Scientist: The target is a gamma-glutamylcyclotransferase family protein from Betaproteobacteria, with this sequence: MQHALFIYGTLMPGLRLEAEMHGARFVGAAQVPGRLVDVGRYPGLLHGEGQVTGEVYEVDDAHLARLDAVEDMVPGHRAASQYWREEVTVVGGPLHGQRVQTYVYNCPTEDCTPIGHGDYRRYIREVGRES

The starting minibinder is: SAIEELAQQVATLREHMKTANPAQKEQFRELESEIIKTLIELVALEAAEAAAAQGHGDPEELRKIRPELMEQFREIKAKYQRIVNDFLNQ

Predicted starting complex, target first:
Amino acid sequence: MQHALFIYGTLMPGLRLEAEMHGARFVGAAQVPGRLVDVGRYPGLLHGEGQVTGEVYEVDDAHLARLDAVEDMVPGHRAASQYWREEVTVVGGPLHGQRVQTYVYNCPTEDCTPIGHGDYRRYIREVGRES
Amino acid sequence: SAIEELAQQVATLREHMKTANPAQKEQFRELESEIIKTLIELVALEAAEAAAAQGHGDPEELRKIRPELMEQFREIKAKYQRIVNDFLNQ
């Protein structure tokens, strides 16, 4: 079975965890509703006002299960998970209205720096971070 | 159970992060990641053991894995206790 997955952080091409997406089929660039924060070494997507910039891929069941482990998602234990996979709707562009899954950050964010424009690739260039 | 204990450790670390300094927050995030990885392995082991009880798997293989994972759990517990005790005694 194939799943549409929206990624917005270090899994994207050129970034630290890009190898985890090898074998996935690129569908297109997209935005989803939400807010983006800098957790320290990687971003977190939160529900809220705004838009987050990213990319949609297709992955099979086995690949999705590996990505869940990479994102520290504990099956059956949402509260203990660092990210939780949820369904969201793409806004704007050629994929507008498409239902996709994404990893929503599930830890406290009181001290996280907001990424106001919602674009992690742009953000890491602005702050000079090596991916 | 080990799963319930590790889940509680994650919740406790997240609560302590609210008052930790930046270096302590980073240390807690690293420990949290280690705890969660062990949680994922334990949840997977329990699922595999349940499947083996229904004839879907190799129960002898799982009996070899469980002691190793319980040792990992004990190591994580010791590390958690040390780090949290240091934080509380600062």

Colleague: All structures and binding effects here are computed predictions, not laboratory measurements.

Scientist: What happens if the binder takes K to M at position 25 and I to L at position 40?

Colleague: That pair is expected to reduce affinity. In binder helix 2, K25 forms a salt bridge with target D111, while I40 rests against target D72, M73 and V74. Methionine removes the charge and leucine shifts the branching, so either could be responsible. The mutant has no reliable placement, and the starting design stays.

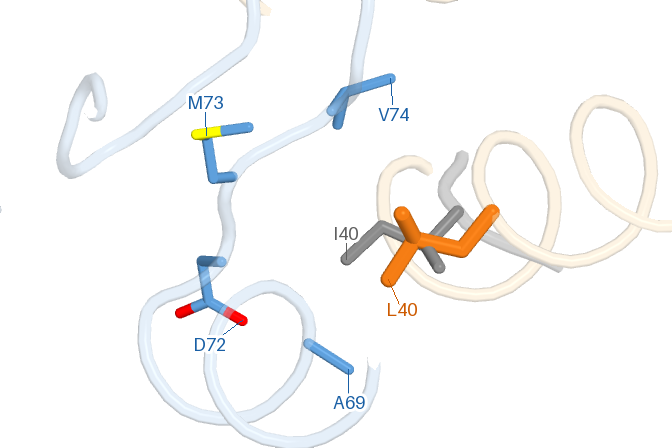
I to L at binder position 40 near target D72, M73 and V74, with the old side chain gray, the new one orange and target residues blue. Here and below, any dashes link polar atoms that lie close in one sampled model; only those that persist from model to model count as bonds in the text.

Scientist: How about R to F at position 14 with K to L at position 25?

Colleague: Affinity is expected to fall. R14, in binder helix 1, hydrogen-bonds to the target backbone at A79, A80 and S81 and lies against C107 and P108. Phenylalanine cannot donate those bonds, and leucine cannot form the salt bridge to target D111. Either loss might explain why the binding arrangement becomes uncertain.

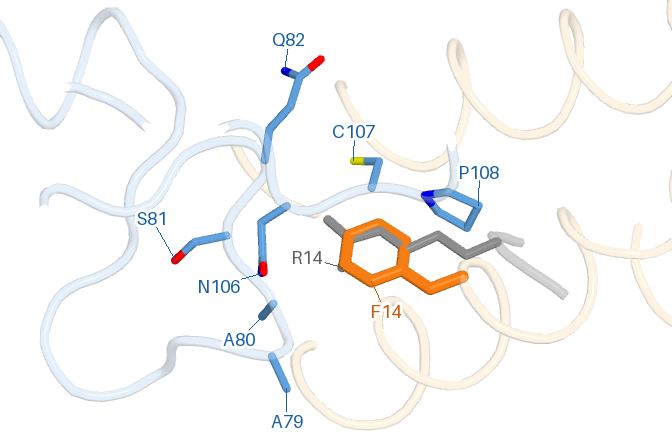
R to F at binder position 14, near target A79, A80, S81 and P108.

Scientist: And K to T at position 37, alone?

Colleague: This swap is expected to reduce affinity. Binder K37, in helix 2, makes a salt bridge with target D72. Threonine is short and neutral, and the mutant finds no convincing fit, which suggests that the charge pairing matters.

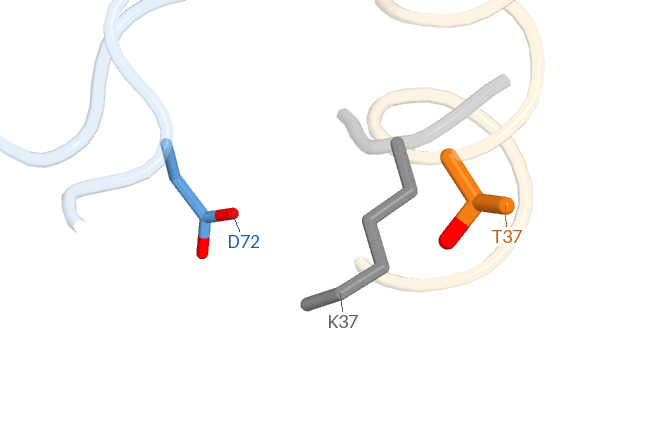
K to T at binder position 37, beside target D72.

Scientist: What about S to R at position 33 and L to R at position 39?

Colleague: Reduced affinity is expected. In binder helix 2, S33 hydrogen-bonds to target D72 and L39 leans on target V74. Arginine may be too bulky for the first site or too polar for the second, but the new contacts cannot be predicted reliably.

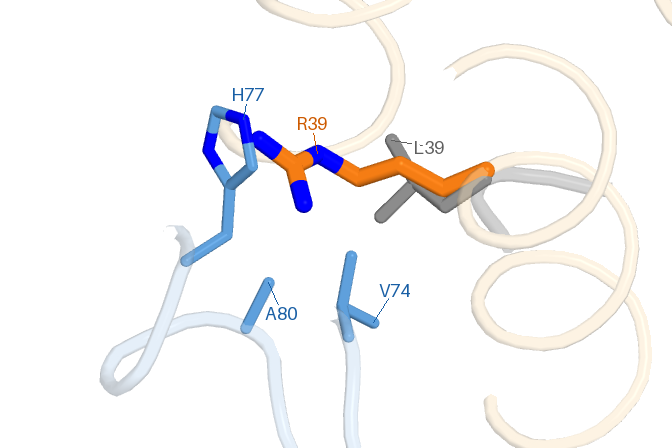
L to R at binder position 39, overlaid on the earlier pose near target V74, H77 and A80.

Scientist: Suppose we combine R to L at position 14 with I to R at position 36?

Colleague: Together they are expected to reduce affinity, leaving the placement unclear. Leucine cannot make binder R14's hydrogen bonds. In helix 2, binder I36 sits against target D72, and although arginine could in principle pair with that aspartate, nothing shows it doing so.

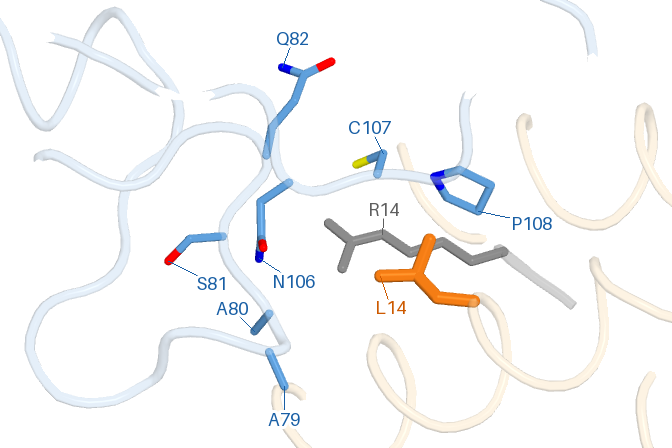
R to L at binder position 14, near target A79, A80, S81 and C107.

Scientist: What does R to F at position 14 do alongside S to N at position 33?

Colleague: The expected result is lower affinity, with no dependable bound structure. Phenylalanine again lacks donors for the target backbone. Asparagine can hydrogen-bond, but it is longer than serine and may meet target D72 differently. Their effects cannot be separated.

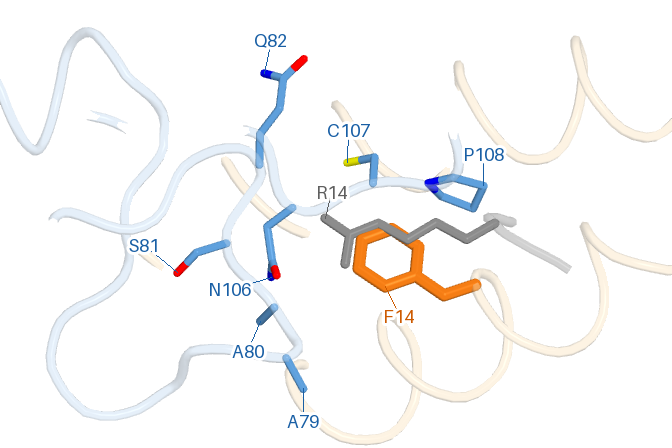
R to F at binder position 14, near target A79, S81, N106 and P108.

Scientist: How do K to Y at position 25 and R to M at position 29 fare?

Colleague: They are expected to reduce affinity. Binder K25 pairs with target D111, while binder R29 only grazes target V39. Both swaps strip positive charge from helix 2, which may hurt near an acidic surface, though the mutant's position is too uncertain to tell.

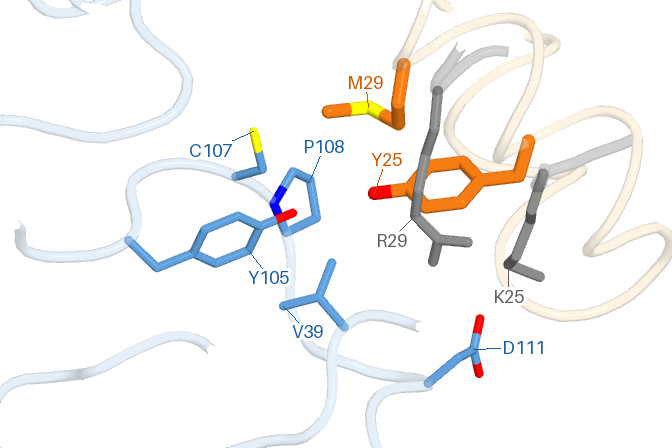
K to Y at binder position 25 and R to M at position 29, overlaid on the earlier pose near target V39 and D111.

Scientist: And E to D at position 32 with K to E at position 37?

Colleague: Affinity is expected to drop, and no clear complex emerges. Binder E32, in helix 2, only brushes target C107, and aspartate keeps its charge. The likelier cause is position 37, where a salt bridge to target D72 gives way to possible repulsion.

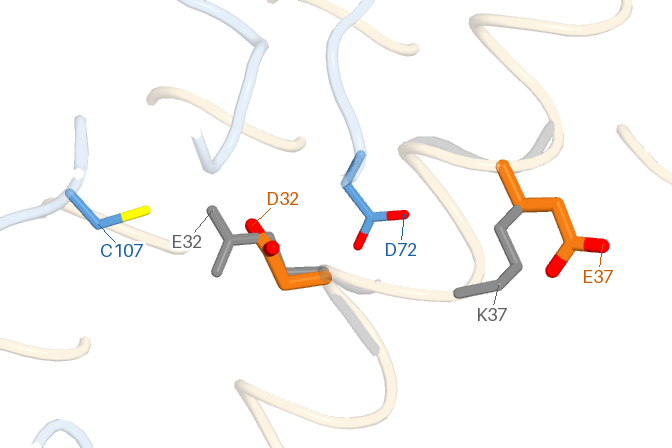
E to D at binder position 32 and K to E at position 37, overlaid on the earlier pose near target C107 and D72.

Scientist: What follows from R to A at position 29 and I to P at position 36?

Colleague: This combination is expected to reduce affinity. Alanine shortens the side chain that skims target V39. Proline replaces the isoleucine against target D72 and, lacking a backbone amide hydrogen, may kink helix 2. There is no trustworthy complex to confirm that.

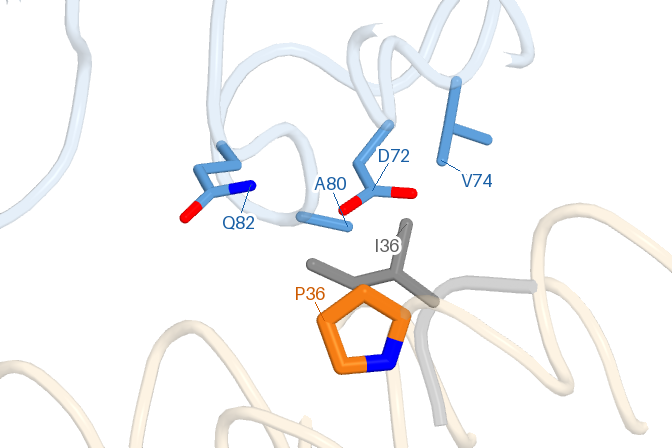
I to P at binder position 36, near target D72, V74, A80 and Q82.

Scientist: What about I to T at position 3 with I to Y at position 36?

Colleague: Lower affinity is expected, with the placement unresolved. Binder I3, early in helix 1, hardly reaches target H77. Tyrosine may be too large and rigid for binder I36's spot beside target D72, though the threonine could contribute too.

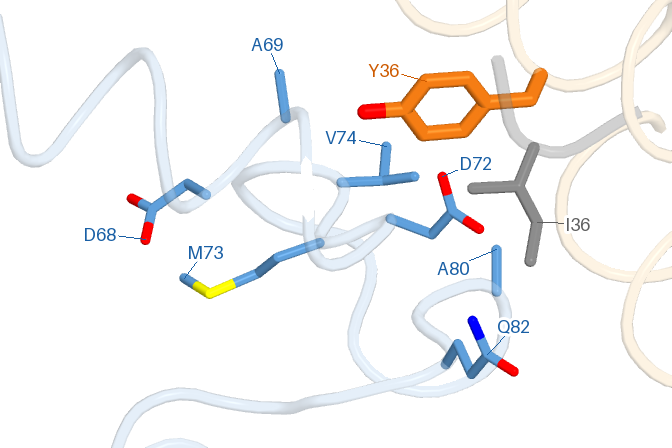
I to Y at binder position 36, near target D72, M73, V74 and Q82.

Scientist: And R to K at position 14 with E to K at position 75?

Colleague: These are expected to enhance affinity, making this mutant the best design so far. Binder K14 hydrogen-bonds to the target backbone at A79, S81 and now N106, giving up A80 and C107 but staying against P108. Its compact ammonium group may suit the backbone oxygens of these loops. Elsewhere, binder K18 meets target P108, and binder R29 settles against target V39 and bonds to its backbone. Position 75, in helix 3, has no lasting target contact before or after, though an indirect contribution is possible.

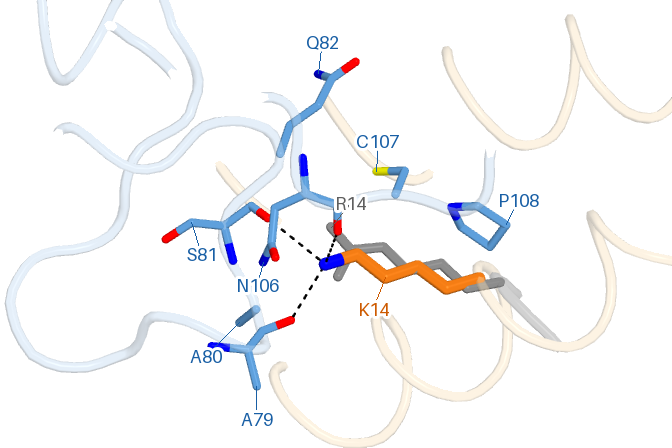
R to K at binder position 14, near target A79, S81, N106 and P108.

Scientist: Building on that, what do A to V at position 7 and M to I at position 17 do?

Colleague: They are expected to enhance affinity greatly, and both helix 1 swaps are kept. Binder A7 scarcely reaches target A80, whereas the larger V7 rests on target H77, plausibly burying more nonpolar surface. Position 17 makes no consistent contact in either form at this stage. Binder K14 also trades its bond to target A79 for contact with A80. These modest changes do not fully explain the gain, and neither swap can be credited alone.

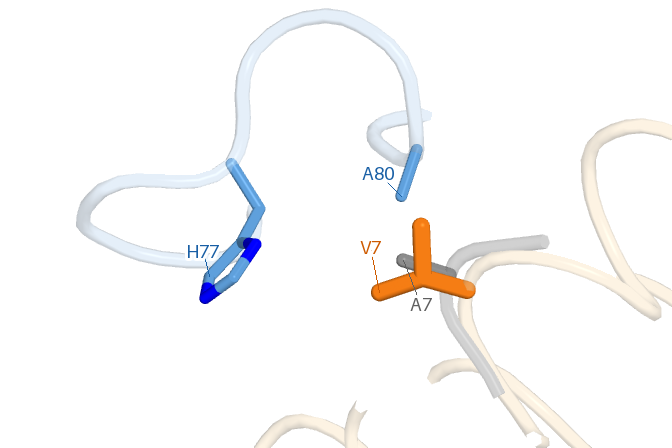
A to V at binder position 7, near target H77 and A80.

Scientist: How does E to M at position 32 fare?

Colleague: A large gain in affinity is expected, so it joins the best design so far. Binder E32 only skims target A80 and C107, while M32 nestles against target Q82 and C107. A flexible nonpolar chain probably suits this patch better than a carboxylate, which is costly to bury. Binder V7 also gains target A80, while binder K14 leaves A80 and recovers target C107 and the bond to A79.

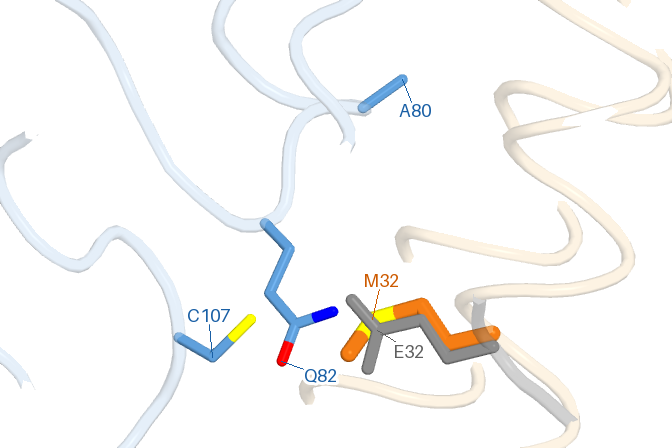
E to M at binder position 32, near target A80, Q82 and C107.

Scientist: What if we now make K to R at position 14?

Colleague: That is expected to reduce affinity, so K14 stays. Arginine keeps the bond to target N106 and the contacts with C107 and P108, but loses the bonds to A79 and S81. Binder V7 also parts from target H77, and binder M32 from target Q82. This isolates a preference for lysine here, perhaps because its smaller tip fits better between the loops.

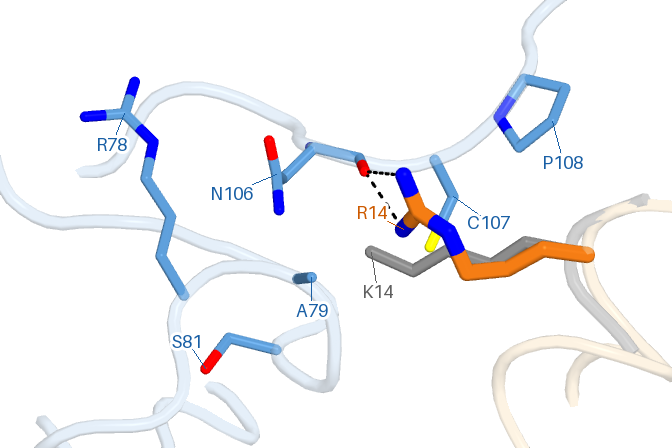
K to R at binder position 14, near target A79, S81, N106 and C107.

Scientist: And I to M at position 36 with T to L at position 38?

Colleague: The pair is expected to enhance affinity, and both carry forward. Binder I36 touches target D72 and S81; M36 keeps those and adds V74, A80 and Q82, although binder M32 loses Q82. Unbranched methionine may follow this loop more closely. Position 38, also in helix 2, has no stable target contact either way, but leucine might help by favoring the helix.

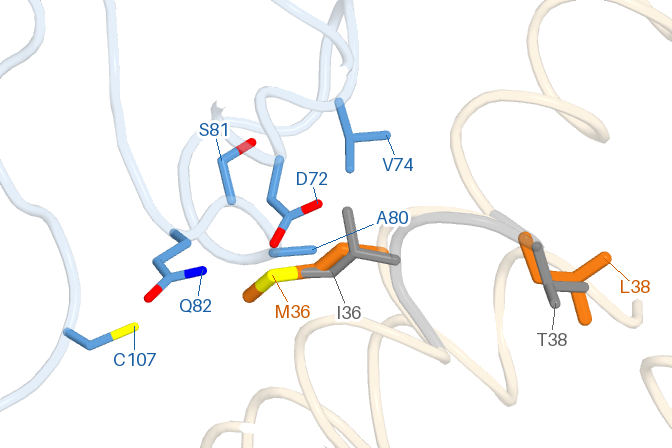
I to M at binder position 36 and T to L at position 38, with target D72, V74, A80, S81 and Q82.

Scientist: What about K to A at position 14 with K to Y at position 25?

Colleague: These are expected to reduce affinity sharply, and neither is kept. The mutant cannot be placed reliably. Alanine cannot reproduce binder K14's bonds to target A79, S81 and N106. Binder K25 by now only brushes target E110 and D111, so position 14 is the likelier cause.

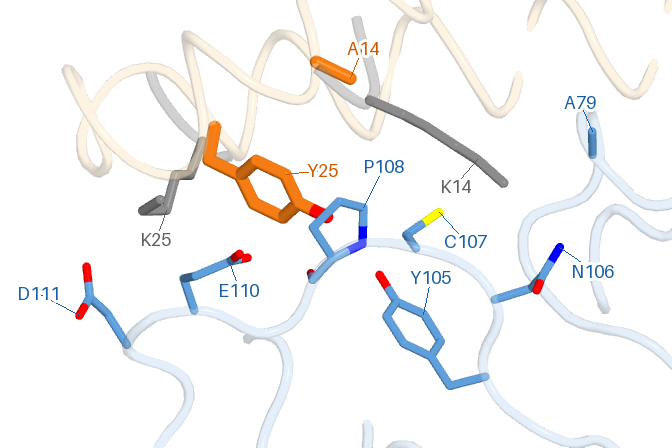
K to A at binder position 14 and K to Y at position 25, overlaid on the earlier pose near target A79, N106, E110 and D111.

Scientist: And I to V at position 3?

Colleague: Affinity is expected to stay about the same, so I3 remains. Both side chains only graze target H77, which probably explains why trimming a carbon matters little.

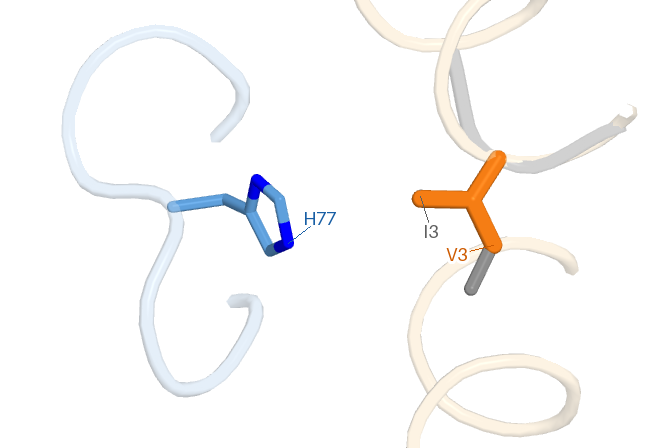
I to V at binder position 3, near target H77.

Scientist: Which design is best overall?

Colleague: The one carrying V7, K14, I17, M32, M36, L38 and K75, which together are expected to enhance affinity greatly over the start. Its interface is confidently predicted, and its sequence is: SAIEELVQQVATLKEHIKTANPAQKEQFRELMSEIMKLLIELVALEAAEAAAAQGHGDPEELRKIRPELMEQFRKIKAKYQRIVNDFLNQ

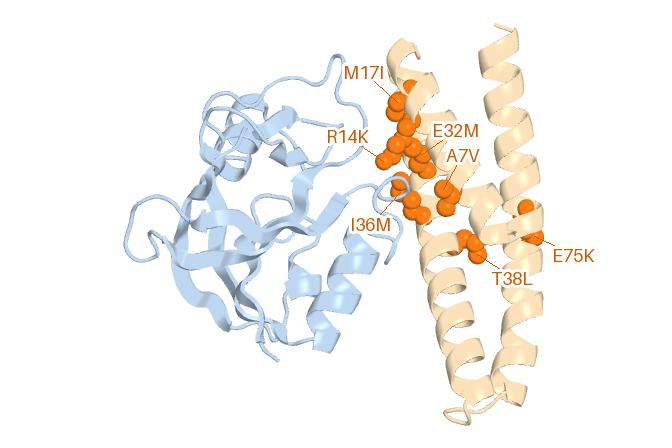
The final complex, with the target pale blue, the binder pale orange and side chains that differ from the start as orange spheres.

Scientist: So what does this target want from a binder?

Colleague: The predictions favor polar anchors amid nonpolar packing on the target's loops. In binder helix 1, they favor lysine at position 14, bonding to the target backbone at A79, S81 and N106. Binder V7 and V10 cover target A80, with V7 also on H77, while binder I17 and K18 end up against target P108.

In helix 2, they favor flexible methionines, at position 32 against target C107 and at 36 along the target loop from D72 to Q82. Binder S33 and K37 give target D72 a hydrogen bond and a positive partner, binder R29 holds the backbone of target V39, and nonpolar binder L39 and I40 cover target V74.

They disfavor losing the positive charge at binder position 37, keeping an acid at 32 or restoring arginine at 14. Nonpolar residues at 14 or 25, and proline, tyrosine or arginine at 36, also look best avoided, though that evidence comes only from paired swaps.